Client: How does a binder cover a surface where greasy, aromatic side chains sit right beside charged ones? My target is a DNA-directed RNA polymerase subunit from rosids, possibly just one domain of it.

The target sequence: MFLPHKGDILEGVVHHVYRLGVFLRCGPVKYVFLSARKMPNYRYVVGEKPVFLHDDLARIEKDVVVRFEVLGVRWIERREDITKEFMMLASLQGDMLGPVTGPDGLDL

The starting minibinder, 70 residues long: SARVARLVSKIRKHYSPNAMWLVDEILAAAREEGASARDVARALAHLLRMFKKAFGPLPGDDDDDEEEDN

Modelled complex:
């Protein structure tokens, strides 16, 4: 069972990039927000394919895998509805966080 | 801005108080970054679209939520 907690280090995939932050999915959790204020040394670069660019040239953009720390976890529900969705706030303020290069091709 | 206020009100009205947690983070980021009302509206509109995808359309559906995301 996937039960994230505050302080966990997880990886998620960016699906939308906005000036104020990025939205990711993390396994079954579809609602992860990584605020720009939690992305030290990144700058937002506007365009048709927006990106957050790190001082060291690392890039956070759509489809990039990002390693993050969970700041908190909450259940969301619609009023008068029993359906609930799990959501998280993320941060890159810890060590060794940010976009990751994962094994994706064995014929590299 | 009237669009930001409308989006916040819609989220607050139709979802549990925990949904405001993400809204409040977006608003806090806007204050720290000096972001425009347009930037705030874009992030909030996306959040609302995600909620609609997860929980279904809202009563009295208003399809104009995307007009400021052009």
């Amino acid at each position: 069972m996937f039960l994230p907690h505050k302080g966990d280090i997880l990886e998620g995939v960016v699906h939308h990039v906005y000036r104020l932050g990025v939205f990711l999915r993390c396994g079954p959790v579809k609602y992860v927000f990584l605020s720009a204020r939690k992305m030290p040394n990144y700058r937002y670069v506007v365009g048709e394919k927006p990106v957050f660019l790190h001082d060291d040239l690392a890039r956070i953009e759509k489809d990039v895998v990002v390693r993050f720390e969970v700041l908190g976890v909450r259940w969301i529900e619609r009023r008068e509805d029993i359906t609930k969705e799990f959501m998280m706030l993320a941060s890159l303020q810890g060590d060794m966080l940010g976009p990751v290069t994962g094994p994706d091709g064995l014929d590299l | 801005s009237a669009r930001v206020a409308r989006l916040v009100s819609k989220i607050r009205k139709h979802y549990s108080p925990n949904a405001m947690w993400l809204v409040d983070e977006i608003l806090a980021a806007a204050r720290e970054e000096g972001a425009s009302a347009r930037d705030v509206a874009r992030a909030l509109a996306h959040l609302l679209r995600m909620f609609k995808k997860a929980f279904g359309p809202l009563p009295g559906d208003d399809d104009d939520d995307e007009e400021e995301d052009n």

Consultant: It has to bury nonpolar surface without stranding polar groups away from water. The binder's second and third helices lie across target strands bearing Phe23, Tyr31, Phe33 and Leu89, bordered by loops carrying Arg19, Arg37 and Arg78. All structures and binding outcomes here are computed, not measured.

Client: What does His46→Tyr do in the binder's third helix?

Consultant: Computed binding goes down. Histidine rests against the target's His16, Tyr18 and Phe23 and hydrogen-bonds to Tyr18. Tyrosine bonds to the target's His15 and His16 instead, while binder Glu25 loses its bond to target Ser35. The larger ring may shift how the binder sits.

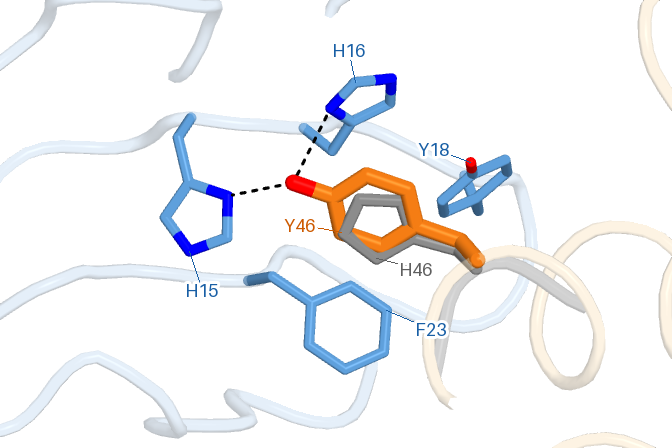
His46→Tyr beside target His15, His16, Tyr18 and Phe23, with the old side chain gray, the new one orange and target residues blue. Here and below, any dashes link polar atoms that lie close in one sampled model; only those that persist from model to model count as bonds in the text.

Client: And Ala54→Leu, further along that helix?

Consultant: The score is about level, so the starting design stays. Both side chains touch the target's Tyr31 and Glu85, and the extra bulk finds no new partner.

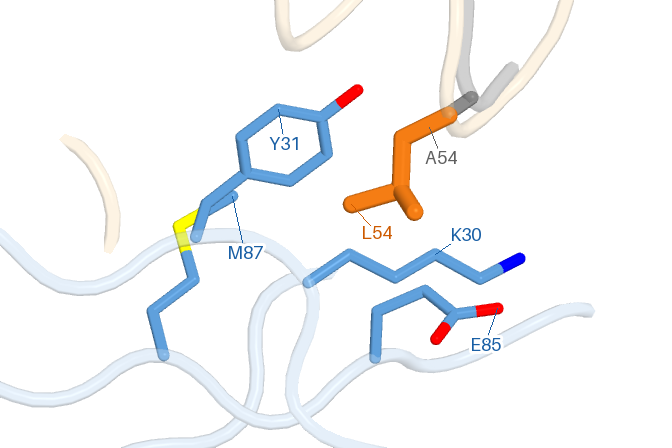
Ala54→Leu with target Lys30, Tyr31, Glu85 and Met87.

Client: What about Tyr15→Phe in the first helix?

Consultant: It is predicted to be harmless, but no improvement. Either ring leans on target Arg78, with a backbone hydrogen bond to Arg79, so the hydroxyl seems dispensable.

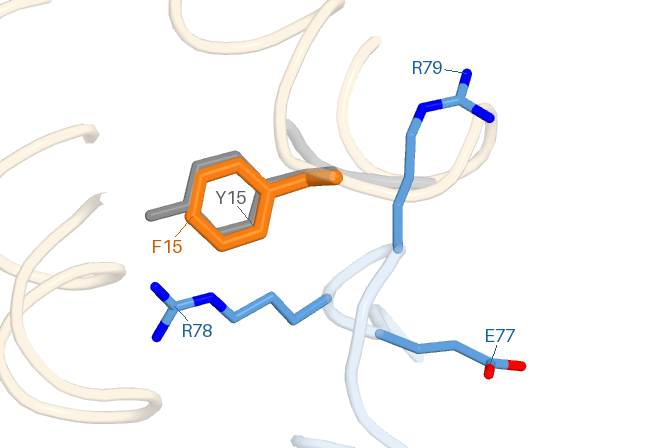
Tyr15→Phe with target Glu77, Arg78 and Arg79.

Client: Suppose we combine Arg12→Pro, Arg42→Ser and Phe55→Leu?

Consultant: That design is inferior by the score. Positions 12 and 42 keep their contacts, but at 55 leucine loses phenylalanine's contact with target Glu77 and Lys84 and its backbone bond to Arg78. A smaller side chain may support that loop poorly, though the other swaps could share the blame.

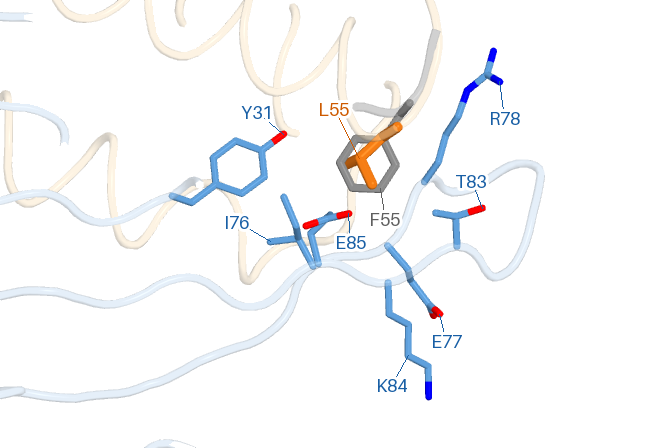
Phe55→Leu with target Ile76, Glu77, Arg78, Lys84 and Glu85.

Client: How about Glu25→Arg, Ile26→Leu and Asp39→Thr?

Consultant: Computed binding falls sharply. Glu25 gives up its hydrogen bond to target Ser35 and salt bridge to Arg37, and Asp39 its salt bridge to target Arg19. Leu26 adds contact with target Phe23, which apparently cannot make up for removing acids from a basic surface.

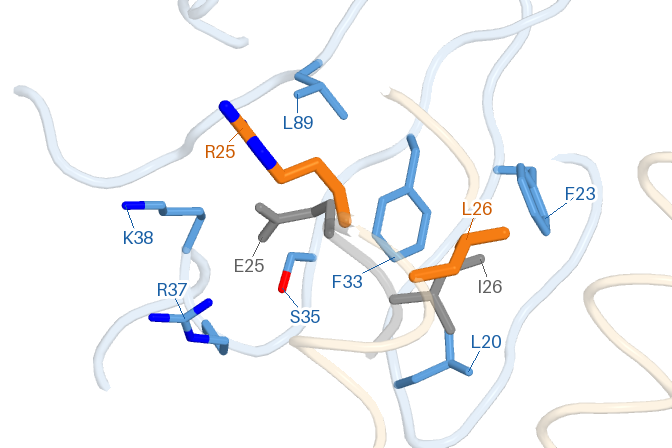
Glu25→Arg and Ile26→Leu with target Phe23, Phe33, Ser35 and Arg37.

Client: What happens with Ala19→Trp, Val40→Phe and Met50→Arg?

Consultant: The binder is much less likely to bind, by the model. Trp19 only grazes the target, and Phe40 meets target Leu20 just as valine does. Arg50 gains a backbone bond to target Tyr31 but loses methionine's contact with Phe23. Charge among those rings may be costly, but the swaps cannot be separated.

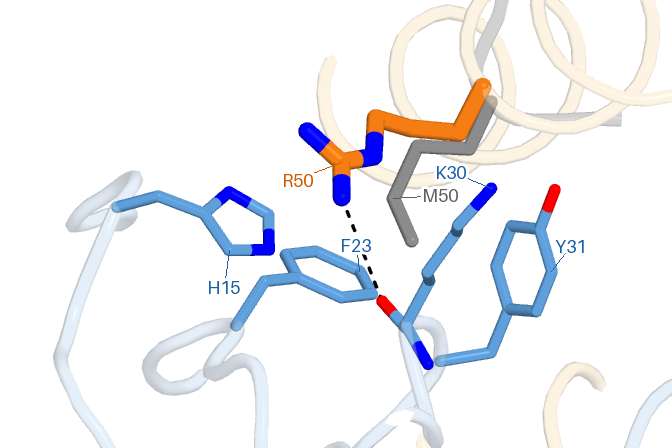
Met50→Arg with target His15, Phe23 and Tyr31.

Client: And Lys13→Ser?

Consultant: Computed binding holds steady. This first-helix position bonds to target Arg79 through the backbone, which serine does equally well.

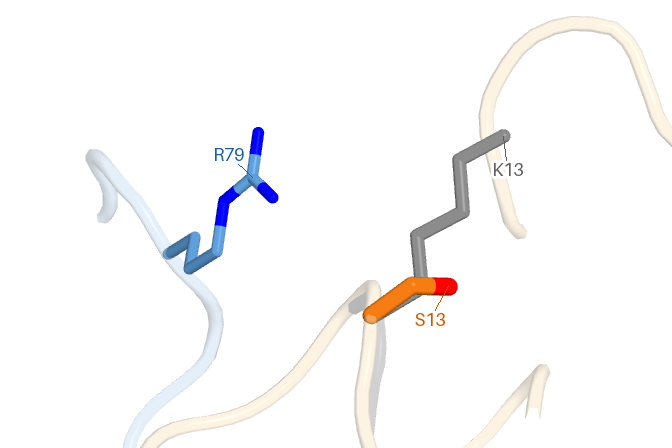
Lys13→Ser with target Arg79.

Client: Does Arg49→Lys matter?

Consultant: The swap is predicted to be neutral. Arginine only brushes target Tyr18, and lysine has no lasting contact, so little is at stake. The start remains the best design so far.

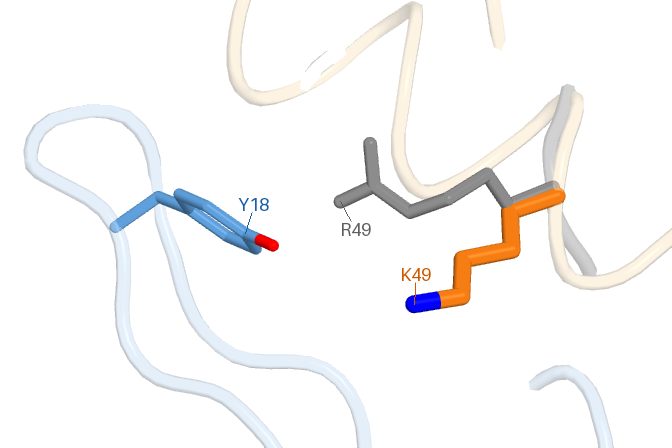
Arg49→Lys with target Tyr18.

Client: What about Trp21→Met in the second helix?

Consultant: It is predicted to boost binding, and becomes the best design so far. Methionine covers the same target patch as tryptophan: Gly72, Val73, Arg74, Met87, Met88 and Leu89. A flexible nonpolar chain may settle there more easily than a rigid double ring, though the contacts alone don't explain the gain.

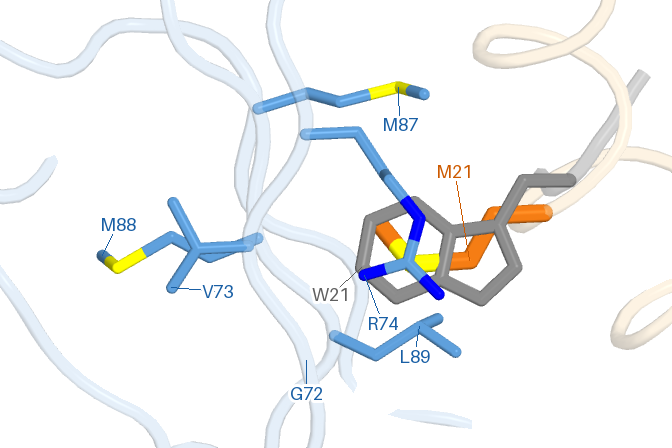
Trp21→Met with target Gly72, Val73, Arg74, Met87, Met88 and Leu89.

Client: With Met21 in place, how do Tyr15→Phe and His46→Tyr fare together?

Consultant: The pair is predicted to be harmful. Phe15 stays against target Arg78, while Tyr46 again loses the hydrogen bond to target Tyr18 and bonds to His15. Given how each behaves alone, Tyr46 is the likelier cause.

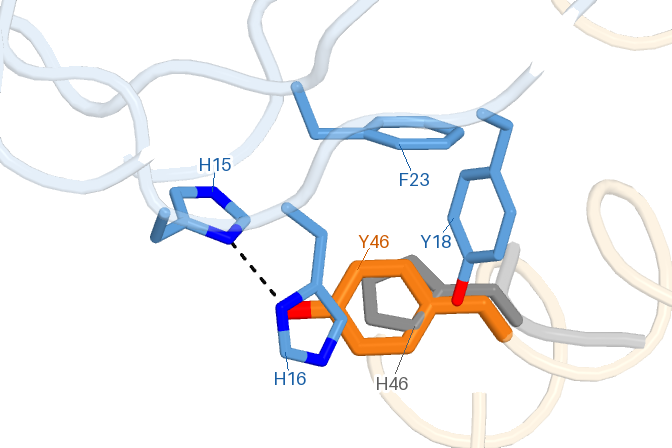
His46→Tyr with target His15, His16, Tyr18 and Phe23.

Client: And Leu22→Tyr, Ile26→Leu and Glu32→Asp, all in the second helix?

Consultant: This design is far inferior by the score. Yet Tyr22 adds hydrogen bonds to the backbone of target Tyr31 and Val32, Leu26 adds target Leu20, and Asp32 keeps the salt bridge to target Arg37. These contacts don't account for the drop, though crowding around target Phe33 is possible.

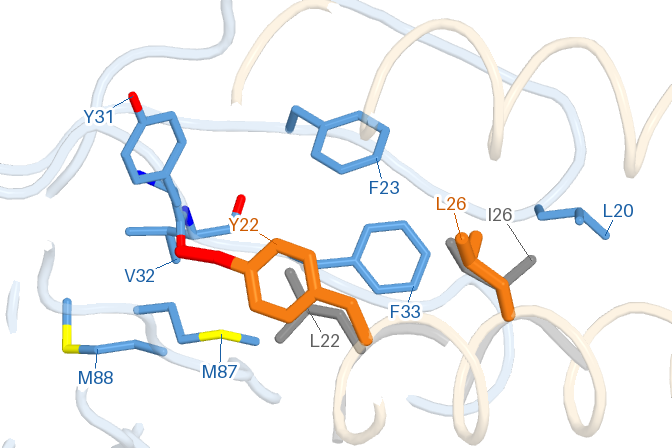
Leu22→Tyr and Ile26→Leu with target Leu20, Phe23, Tyr31, Val32 and Phe33.

Client: What comes of His14→Asn, Asp24→Asn and Glu33→Leu?

Consultant: Computed binding is essentially unchanged, so none is kept. Positions 14 and 24 have little or no target contact either way. Leu33 settles against target Ala36, which glutamate only skims, with no evident payoff.

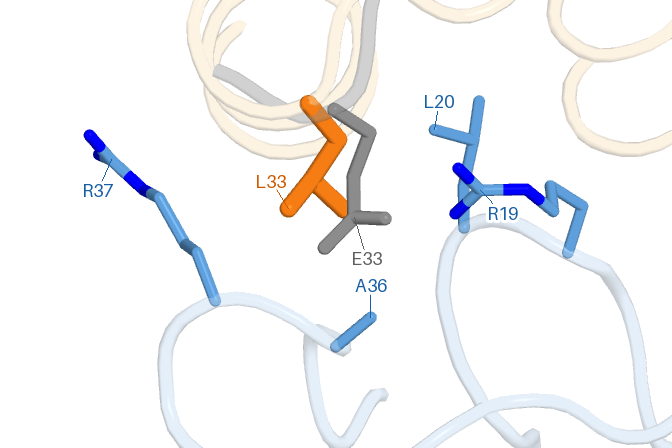
Glu33→Leu with target Leu20, Ala36 and Arg37.

Client: And Glu33→Leu with Ala43→Thr?

Consultant: Computed binding goes up, and both swaps join the best design so far. Leu33 again meets target Ala36. In the third helix, Ala43 hardly reaches target Phe23, whereas threonine sits against both Phe23 and Phe33. Filling that gap plausibly helps, since Leu33 brings no gain in the previous combination, but Thr43 is not tested alone.

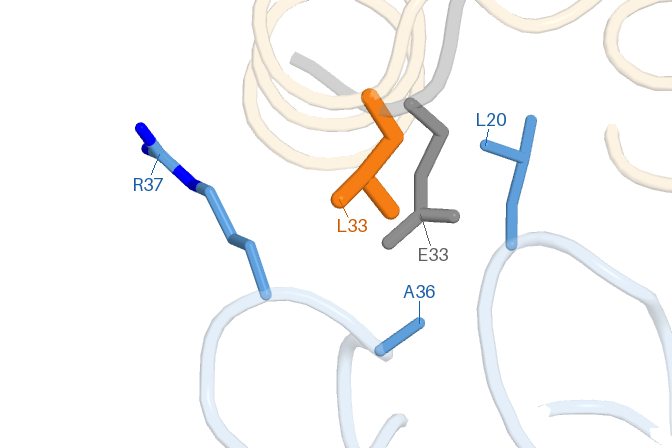
Glu33→Leu with target Leu20, Ala36 and Arg37.

Client: What about Lys13→Asp, Val40→Thr and Leu58→Ile?

Consultant: This design is superior by the score, so all three carry forward. Thr40 keeps valine's contact with target Leu20, while positions 13 and 58 lose faint contacts with target Arg79 and Arg78. Binder Ala19 now meets target Met87. The cause is unclear, although trading lysine for an acid may suit the basic loop nearby.

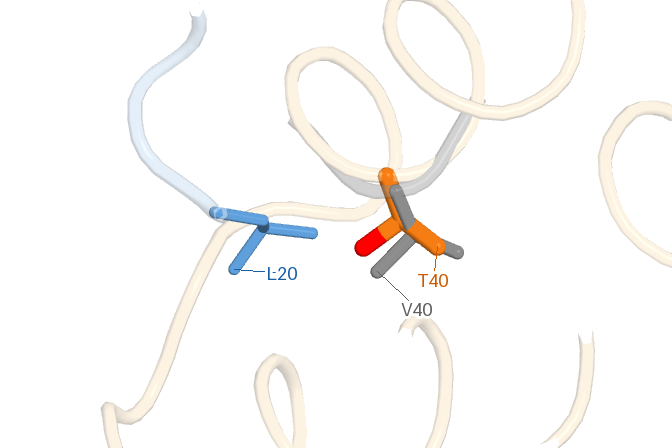
Val40→Thr with target Leu20.

Client: How do Tyr15→Gln, Thr43→Val and Met50→Val compare?

Consultant: They are predicted to diminish binding greatly. Gln15 loses tyrosine's slight touch on target Arg78, Val50 still meets target Tyr31, and Val43 adds target Tyr18 and Leu20. However, binder His46 loses a hydrogen bond to target His16, and binder Leu47 leaves target Phe23. Valine is a poor helix former, so the third helix may sit less well.

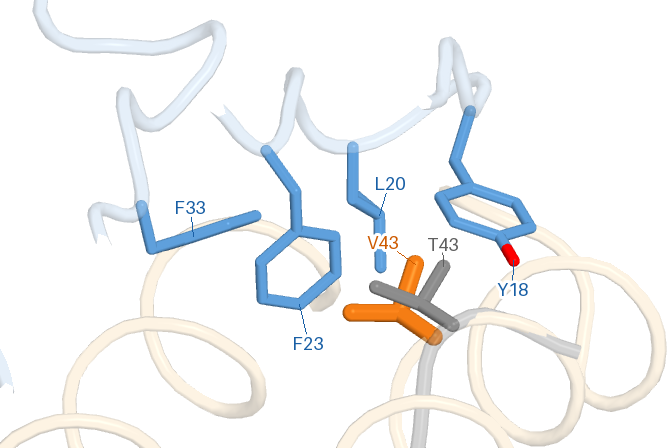
Thr43→Val with target Tyr18, Leu20, Phe23 and Phe33.

Client: And Met21→His with Phe51→Ser?

Consultant: The model makes this binder less likely to bind. Histidine retains only target Arg74 and Leu89 from methionine's patch, and serine gives up phenylalanine's close fit against target Tyr31 and Ile76. Both swaps shrink nonpolar coverage, so either could be responsible.

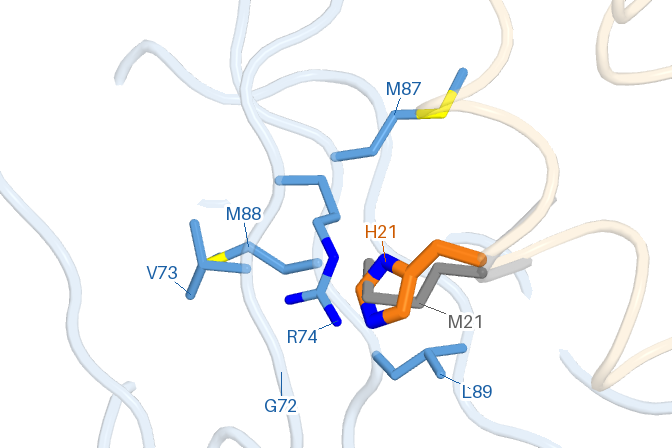
Met21→His with target Gly72, Val73, Arg74, Met87, Met88 and Leu89.

Client: What do Pro17→Val, Glu32→Arg and Phe51→Gln do?

Consultant: Computed binding goes down steeply. Position 17 stays clear of the target. Arg32 replaces a salt bridge with a like charge beside target Arg37, and Gln51 scarcely reaches target Tyr31 and Ile76. Repulsion and lost packing probably both contribute.

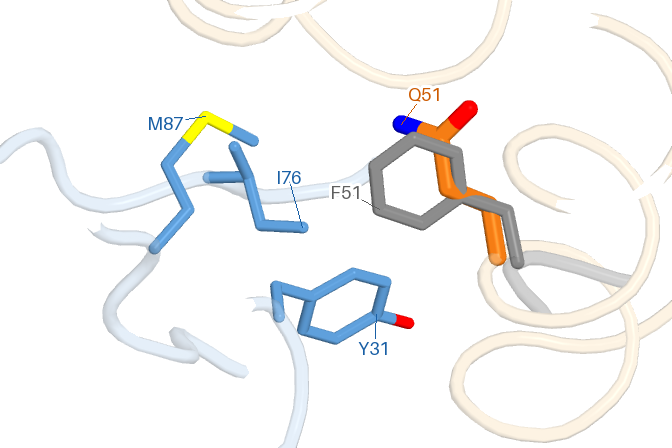
Phe51→Gln with target Tyr31, Ile76 and Met87.

Client: And Tyr15→Trp, Ser16→Phe and Glu25→Arg?

Consultant: The set is predicted to be very harmful. The new rings add contact along the target's Ile76 to Arg79 loop. But Arg25 forfeits the bonds to target Ser35 and Arg37 and puts positive charge near Arg37 and Lys38. Both designs containing Arg25 fare badly, which points to that charge reversal without isolating it.

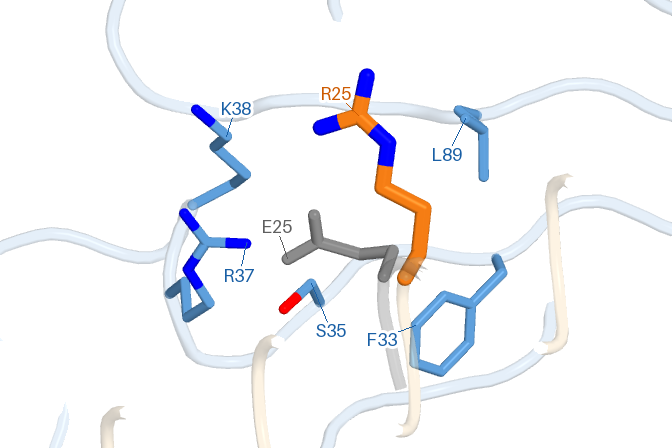
Glu25→Arg with target Phe33, Ser35, Arg37, Lys38 and Leu89.

Client: Which design is best overall?

Consultant: The one carrying Lys13→Asp, Trp21→Met, Glu33→Leu, Val40→Thr, Ala43→Thr and Leu58→Ile. It is far superior to the start by the score, and its interface is predicted with confidence.

Its sequence: SARVARLVSKIRDHYSPNAMMLVDEILAAARELGASARDTARTLAHLLRMFKKAFGPIPGDDDDDEEEDN

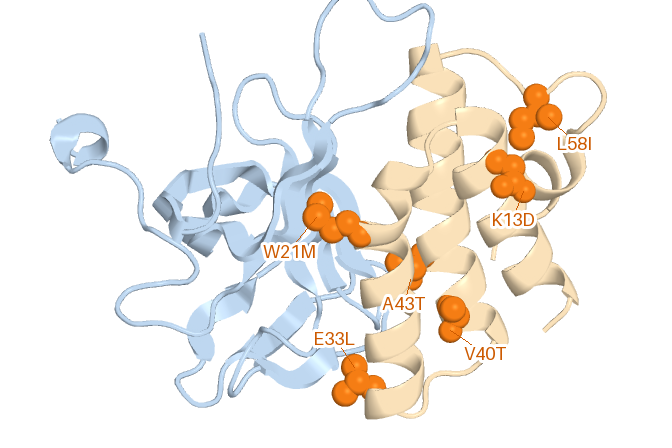
The final complex, with the target pale blue, the binder pale orange and side chains that differ from the start as orange spheres.

Client: So what does this target want from a binder?

Consultant: The predictions favor nonpolar coverage of its strands, with acids facing its arginines. On the binder's second helix, that means flexible Met21 on the target patch around Val73 and Leu89, Leu22 and Ile26 against target Phe33, and Glu25 and Glu32 paired with target Arg37.

On the third helix, they favor compact Thr43 against target Phe23 and Phe33, His46 bonding to target His16 and Tyr18, Met50 on target Tyr31, and phenylalanines at 51 and 55 around target Ile76. Only the preferences at 21 and 46 rest on single swaps; the others are inferred from combinations and contacts.

Avoid positive charge facing target Arg37, tyrosine at binder position 46, and polar replacements at 21 or 51. Extra contacts alone are no guide, since several designs gain them while computed binding falls.